# Side-chain swaps in a minibinder against a manganese catalase family protein

The target is a manganese catalase family protein from Bacillota, possibly a single domain of it. The site is a mostly helical surface with adjoining loops, which the 76-residue binder faced with its second and third helices.

Target sequence: MWIYEKKLQHPICVSCPDVAFAKLVITQYGGPNGELSASLQYLNQRYSMPTNMAKAVLTDIGTEELAHQEMIASLVYKLTCGAGPKEFEKAGWSAKWAQNGPGMFWMDANGVPWIANNVSCVGEPIADLTSNMAAEQRARVTYEHLISQTCDPLVKDMLRFLWQREVVHLQRFGEALNDVEEWMAKCKRVWTGVEQQEETKEQ

Starting binder: MTFEEMAEILRRLARMEPLAYTIANFDEAIEVHRSFVANYESLSPEQRERLLSLFRALARRLMEVQEAQSKAFLSQ

The predicted pose of the binder on its target:
């Protein structure tokens, strides 16, 4: 028997549906500063990191962001519970209904589809880790904006949880950045590729 | 950039008030590091060690910036 357990880090509860706010929340599903962008950026960068700590941090956070994407999708689902085309039209979100109906798709609050240019992987570890700290700053601020736009205390609680996770993620990337910088100081070189890292270890 | 230009940017970022930071300041840190890697071979060993020390200080500062901005949000 194969057992699958969906594990949410925080309960997803709404006091009542709110399609207009769901339109805003979707930006954390498929917007440039949202959870898909974060997960794909961090997971792609793993292969150019010179230290096991940096690889582990990118894996842990990158996979956690996929769980956050599930939480956001669940929130949009519950905020749109019982809504049909008339409710979407009243909320100013008729275009999403026409395109996707009750389905989920990666877009920002203005309906702009997610594109790969939303993420960065340049293959240089300090630039990439610093870029991730900036991404976490943008995500945290986006959650601050969303928290200010709802009066539902249950929704605020879930968004504050995600907000706090972005604070933790930036701190962990800062620690990984320090670790990589110490590696560069010890090896007295810059990292330029996986093959060069292996040559350094043989000495 | 030159060693002096990189060091001046890193020192400025390290002493900048946490609540004044924007995303552009993170972009600035990325660009200074790219210049360091590009010019690494032309820097003296002392200059390399000095810039790495400044980069480590900046990483701690970026963490402090976020903590300060997070605290300011919670106090609203």

Every structure and binding outcome here was computed, and none was measured. Each step made one swap in the template, meaning the best design up to that point.

## Helix 2 and the target's loops

Step 1 was Y40D. The binder's Y40 lay against target R189 and V190 and hydrogen-bonded to the backbone of K188 and R189. The swap greatly loosened the predicted grip. No reliable pose emerged, perhaps because a short, charged aspartate could supply neither tyrosine's reach nor its ring surface.

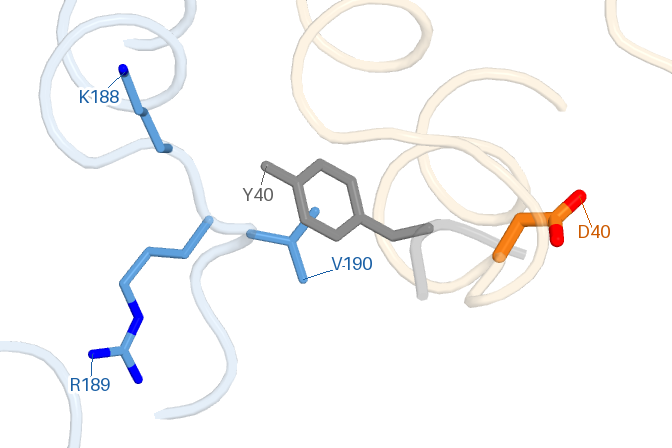
Y40D overlaid on the template's pose near target K188, R189 and V190, with the old side chain gray, the new one orange and target residues blue. Dashes in these pictures mark polar contacts in a single prediction; the discussion ignores those that don't recur across predictions.

Step 2 was R34P, at an arginine that only grazed target V122 and A127. The computed verdict was severe impairment. The binder could not be placed with confidence. Proline disrupts helices, but losing the arginine may also have mattered.

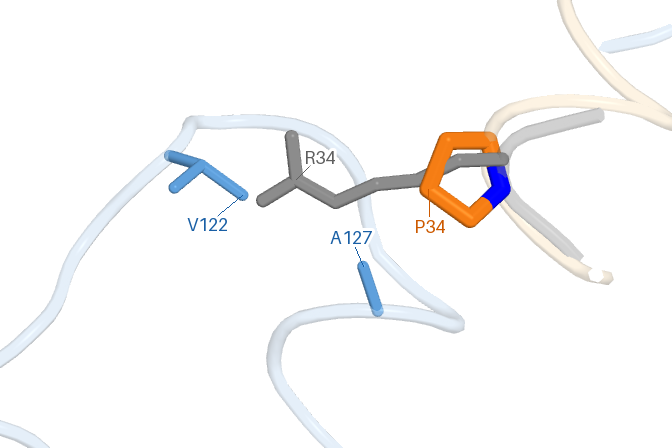
R34P overlaid on the template's pose, with target V122 and A127.

Step 3 tried H33Y, where the histidine rested on target I126. With tyrosine, the modelled complex was much weaker. Its geometry was uncertain, and the larger ring may simply have lacked room.

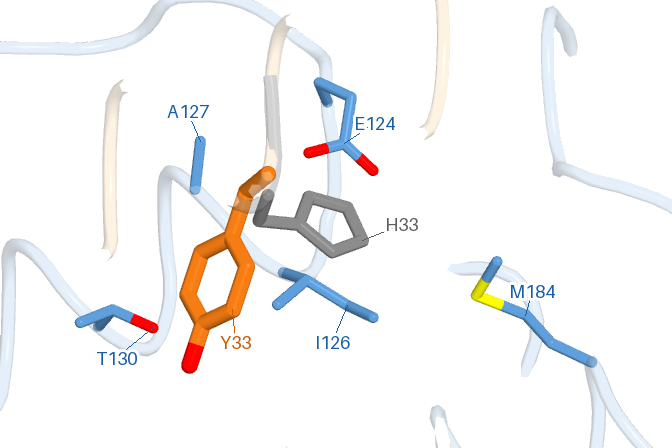
H33Y overlaid on the template's pose, with target I126, A127 and T130 among its neighbors.

Step 4 made I30P, replacing a side chain that sat against target T130 and S131. Predicted affinity fell steeply. No dependable pose remained. The swap removed a substantial hydrophobic side chain, and proline probably strained the helix too.

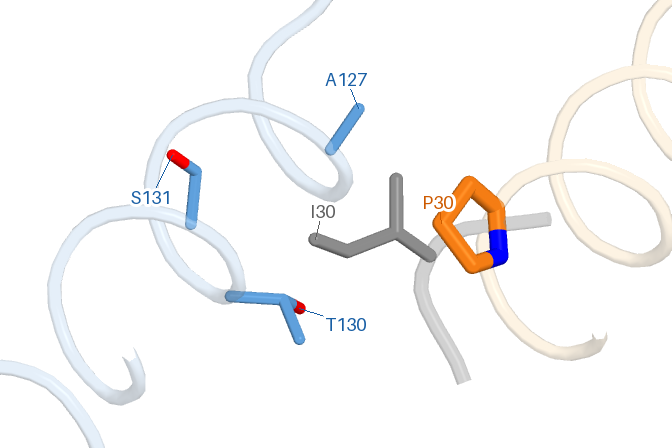
I30P overlaid on the template's pose, with target A127, T130 and S131.

Step 5 was V37W, at a valine touching target E124 and V190. The result was a large predicted loss of binding. The variant had no convincing placement, plausibly because tryptophan was too bulky for a space that suited valine.

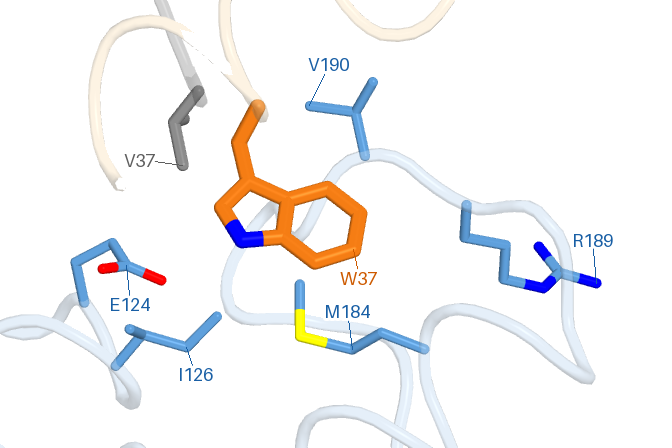
V37W with nearby target residues, including E124, I126 and V190.

Step 6 altered the binder by R34G, again at the arginine skimming target V122 and A127. The modelled hold became far looser, with no trustworthy pose. Like proline, glycine is poor in helices, so backbone damage could not be separated from loss of the side chain. The arginine's faint contacts did not explain so large an effect.

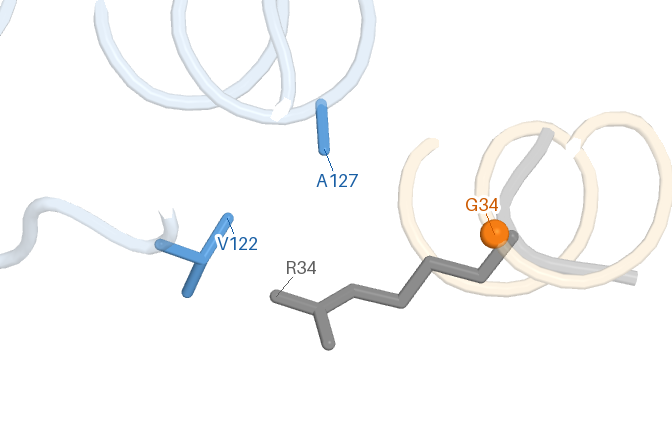
R34G beside target V122 and A127.

## The middle of helix 3

Step 7 was R56I, at an arginine lying against target E181. The prediction was a major impairment. The complex had no well-defined arrangement. A likely reason is that isoleucine removed a positive charge from beside an acidic residue.

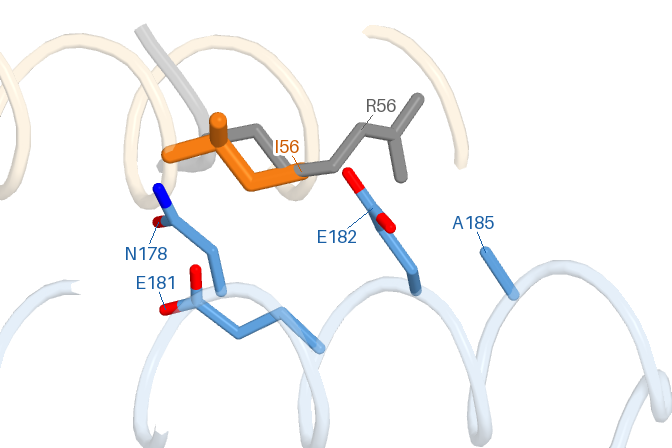
R56I with target N178, E181, E182 and A185.

Step 8 introduced L62K, where the leucine contacted target M133. The computed complex was far weaker and lacked a credible pose. Leucine against methionine is a good nonpolar pairing, and burying a lysine's charge there would probably be costly. After this step, the starting design was still the template.

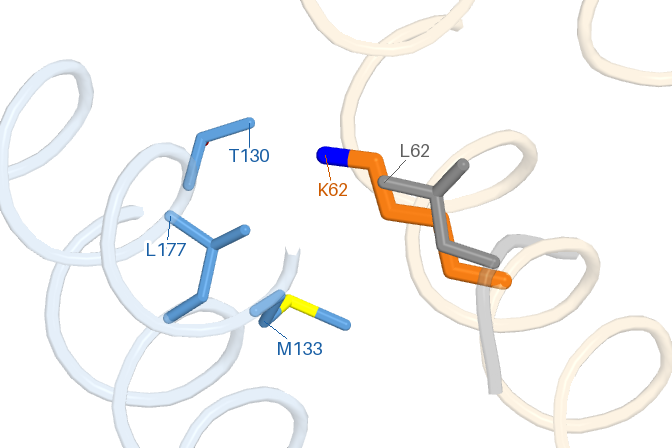
L62K overlaid on the template's pose, with target T130, M133 and L177.

## The end of helix 3 and target W163

Step 9 made S70A, at a serine touching target W163. Predicted affinity climbed, and A70 was carried forward. Alanine kept the same contact. Its methyl group probably suited the tryptophan ring better than a hydroxyl that made no hydrogen bond to the target, and alanine also favors helices.

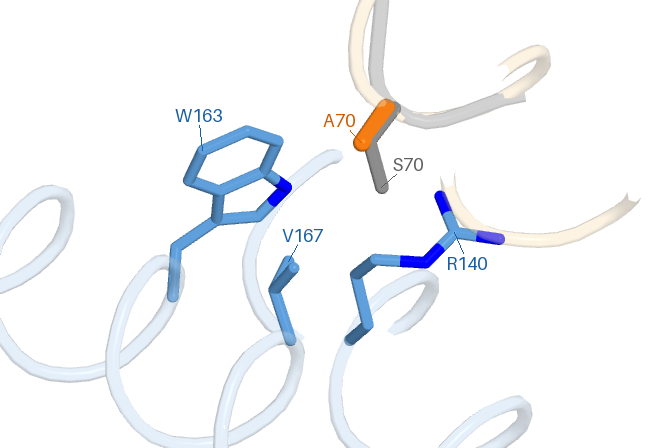
S70A with target R140, W163 and V167.

Step 10 added F73Y, where the phenylalanine lay against target E144, I147 and W163. The result was a large improvement in predicted binding, and the design with A70 and Y73 became the template. Tyrosine kept E144 and W163 but left I147, and the binder shifted on the target. On helix 2, I23 traded target Q137 for V141, F26 moved from M133 and A134 to R138, and D27 also reached R138. No hydrogen bond to the target appeared for the new hydroxyl, so the gain may have come from this reseating of the binder.

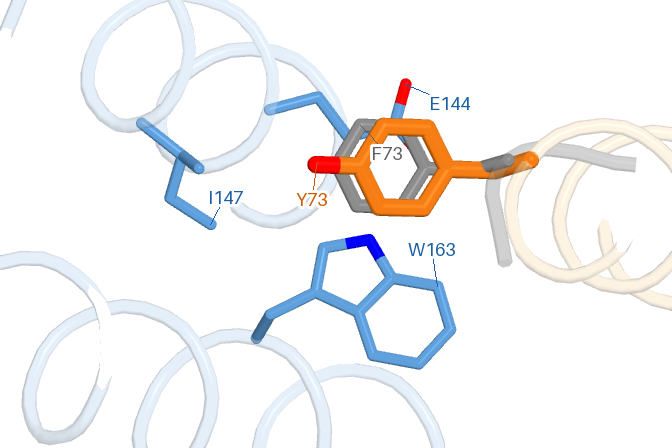
F73Y with target E144, I147 and W163.

## The face of helix 2

Step 11 repeated H33Y in the new template. Here H33 hydrogen-bonded to target S120 and D128 and nestled against S120, A127 and S131. The swap sharply loosened the predicted grip, leaving no reliable pose. Tyrosine had now fared badly in both templates, suggesting that the position needed a compact ring. In this one, histidine's hydrogen bonds were probably at stake too.

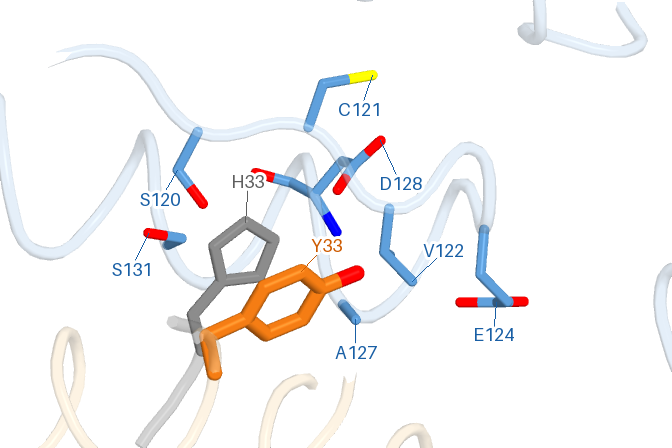
H33Y overlaid on the template's pose, with target residues including S120, A127, D128 and S131.

Step 12 was I30N, at an isoleucine now covering target A134 and A135. The computed verdict was heavy impairment. The variant could not be positioned confidently. A polar amide is a poor partner for alanine methyl groups, and together with I30P this pointed to a need for a hydrophobic side chain that fits a helix.

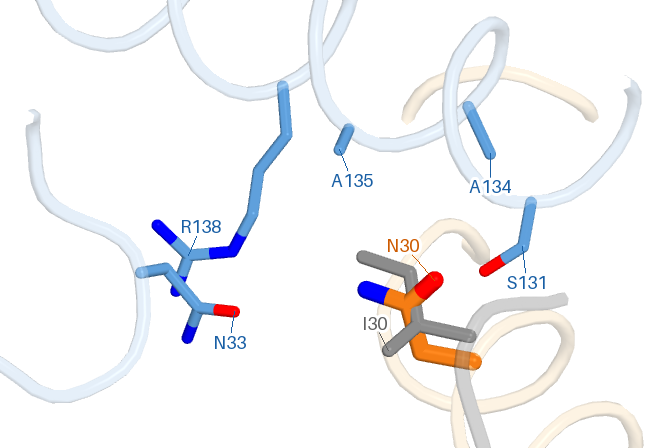
I30N overlaid on the template's pose, with target residues including A134, A135 and R138.

## Helix 3 from target R140 to E181

Step 13 introduced Q69F, where the glutamine hydrogen-bonded to target R140. The modelled complex was much weaker. Phenylalanine still touched R140 but could not hydrogen-bond to it. The binder's I23 gained target H145, while A70 lost W163. The ring apparently gave up a useful polar interaction and disturbed the packing next door.

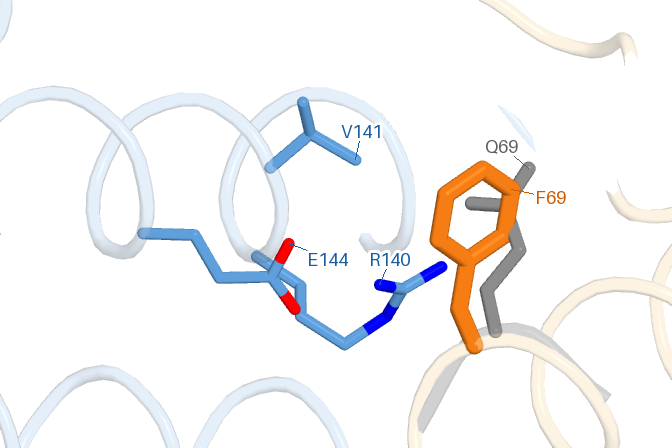
Q69F with target R140, V141 and E144.

Step 14 made R56F, at an arginine that now touched target I126 and formed a salt bridge with E181. Predicted affinity dropped sharply. Phenylalanine contacted I126, L177 and E181, but the salt bridge was gone and the pose moved. The binder's F26 regained target A134, and Y40 and L52 met V190. Meanwhile I23 lost V141, and F26 and D27 lost R138, undoing contacts gained in step 10. As with R56I, a hydrophobic residue seemed unable to replace the charge facing E181.

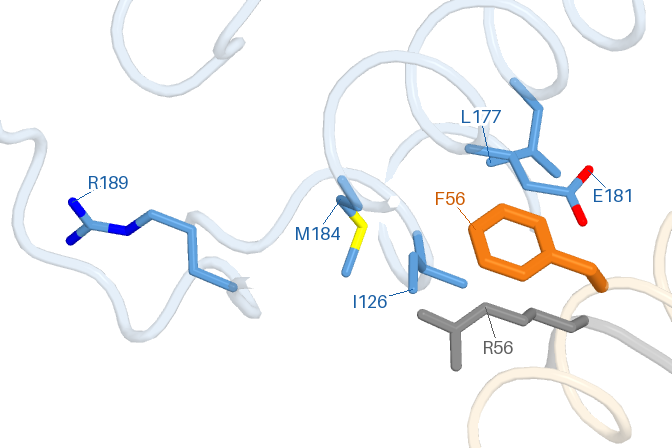
R56F with target residues including I126, L177 and E181.

Step 15 was L62R. The leucine sat against target M133 and A134, with a backbone hydrogen bond to Q137. The outcome was a steep loss of predicted binding, and no firm pose was found. Arginine echoed lysine, suggesting that this nonpolar patch did not tolerate a long, positively charged side chain.

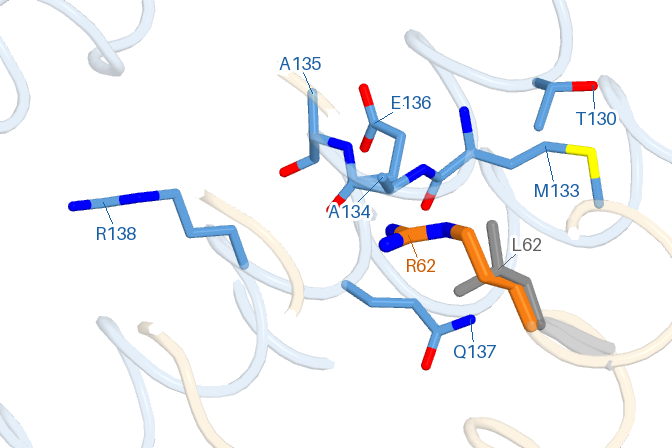
L62R overlaid on the template's pose, with target residues including M133, A134 and Q137.

## Helix 2 beside target N117 and N118

Step 16 altered the binder by R34Q. In this template the arginine touched target N118 and hydrogen-bonded to the backbone of N117 and N118. The modelled grip was greatly loosened. Glutamine held no consistent target contact, and helix 3 suffered too: M63 lost target L170, V65 lost Q137, and Q66 lost its backbone hydrogen bond to Q137. Glutamine is comfortable in helices, so the losses with all three replacements suggest that arginine's own reach and hydrogen-bond donors mattered.

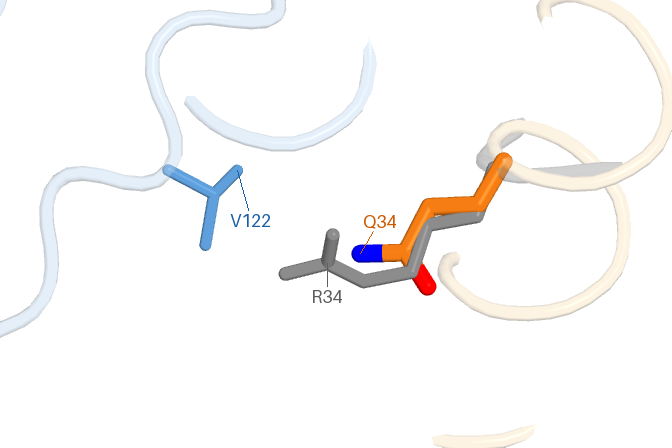
R34Q beside target V122, with the template overlaid on the variant's pose.

## The interface as a whole

The best design was the step 10 template, carrying S70A and F73Y. It was predicted to bind far better than the start, with a confidently modelled interface.

Final binder: MTFEEMAEILRRLARMEPLAYTIANFDEAIEVHRSFVANYESLSPEQRERLLSLFRALARRLMEVQEAQAKAYLSQ

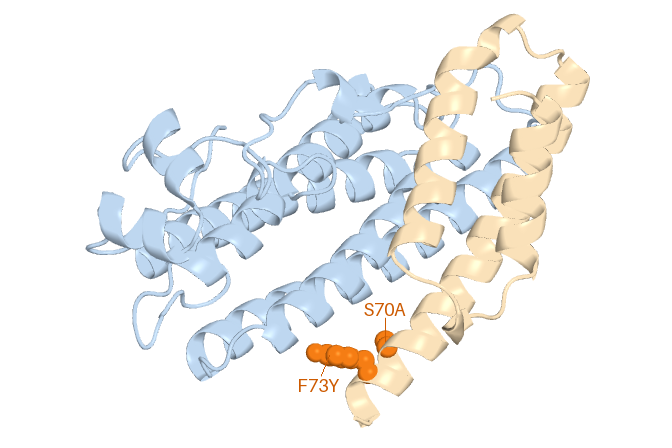
The whole final complex, with the target pale blue, the binder pale orange and the side chains that differ from the start as orange spheres.

The predictions favored a binder with a nonpolar center: I30 over target A134 and A135, and L62 against M133 and A134. Around it they favored specific polar partners, with H33 for target S120 and D128, R34 for the N117 and N118 backbone, R56 for E181 and Q69 for R140. Against target W163, they preferred alanine to serine at binder position 70 and tyrosine to phenylalanine at 73. Other contacts, including the binder's D27 salt bridge to target R138 and Q66 against Q137, V167 and L170, were part of the modelled interface but were never tested by a swap.

The predictions disfavored positive charge at 62, asparagine at 30, hydrophobic replacements at 56 and 69, and larger rings at 33 and 37. They also disfavored aspartate at 40, proline at 30, and every replacement tried for R34. Both favored swaps changed only a hydroxyl group, near target W163, and left the nonpolar center and its surrounding polar residues in place.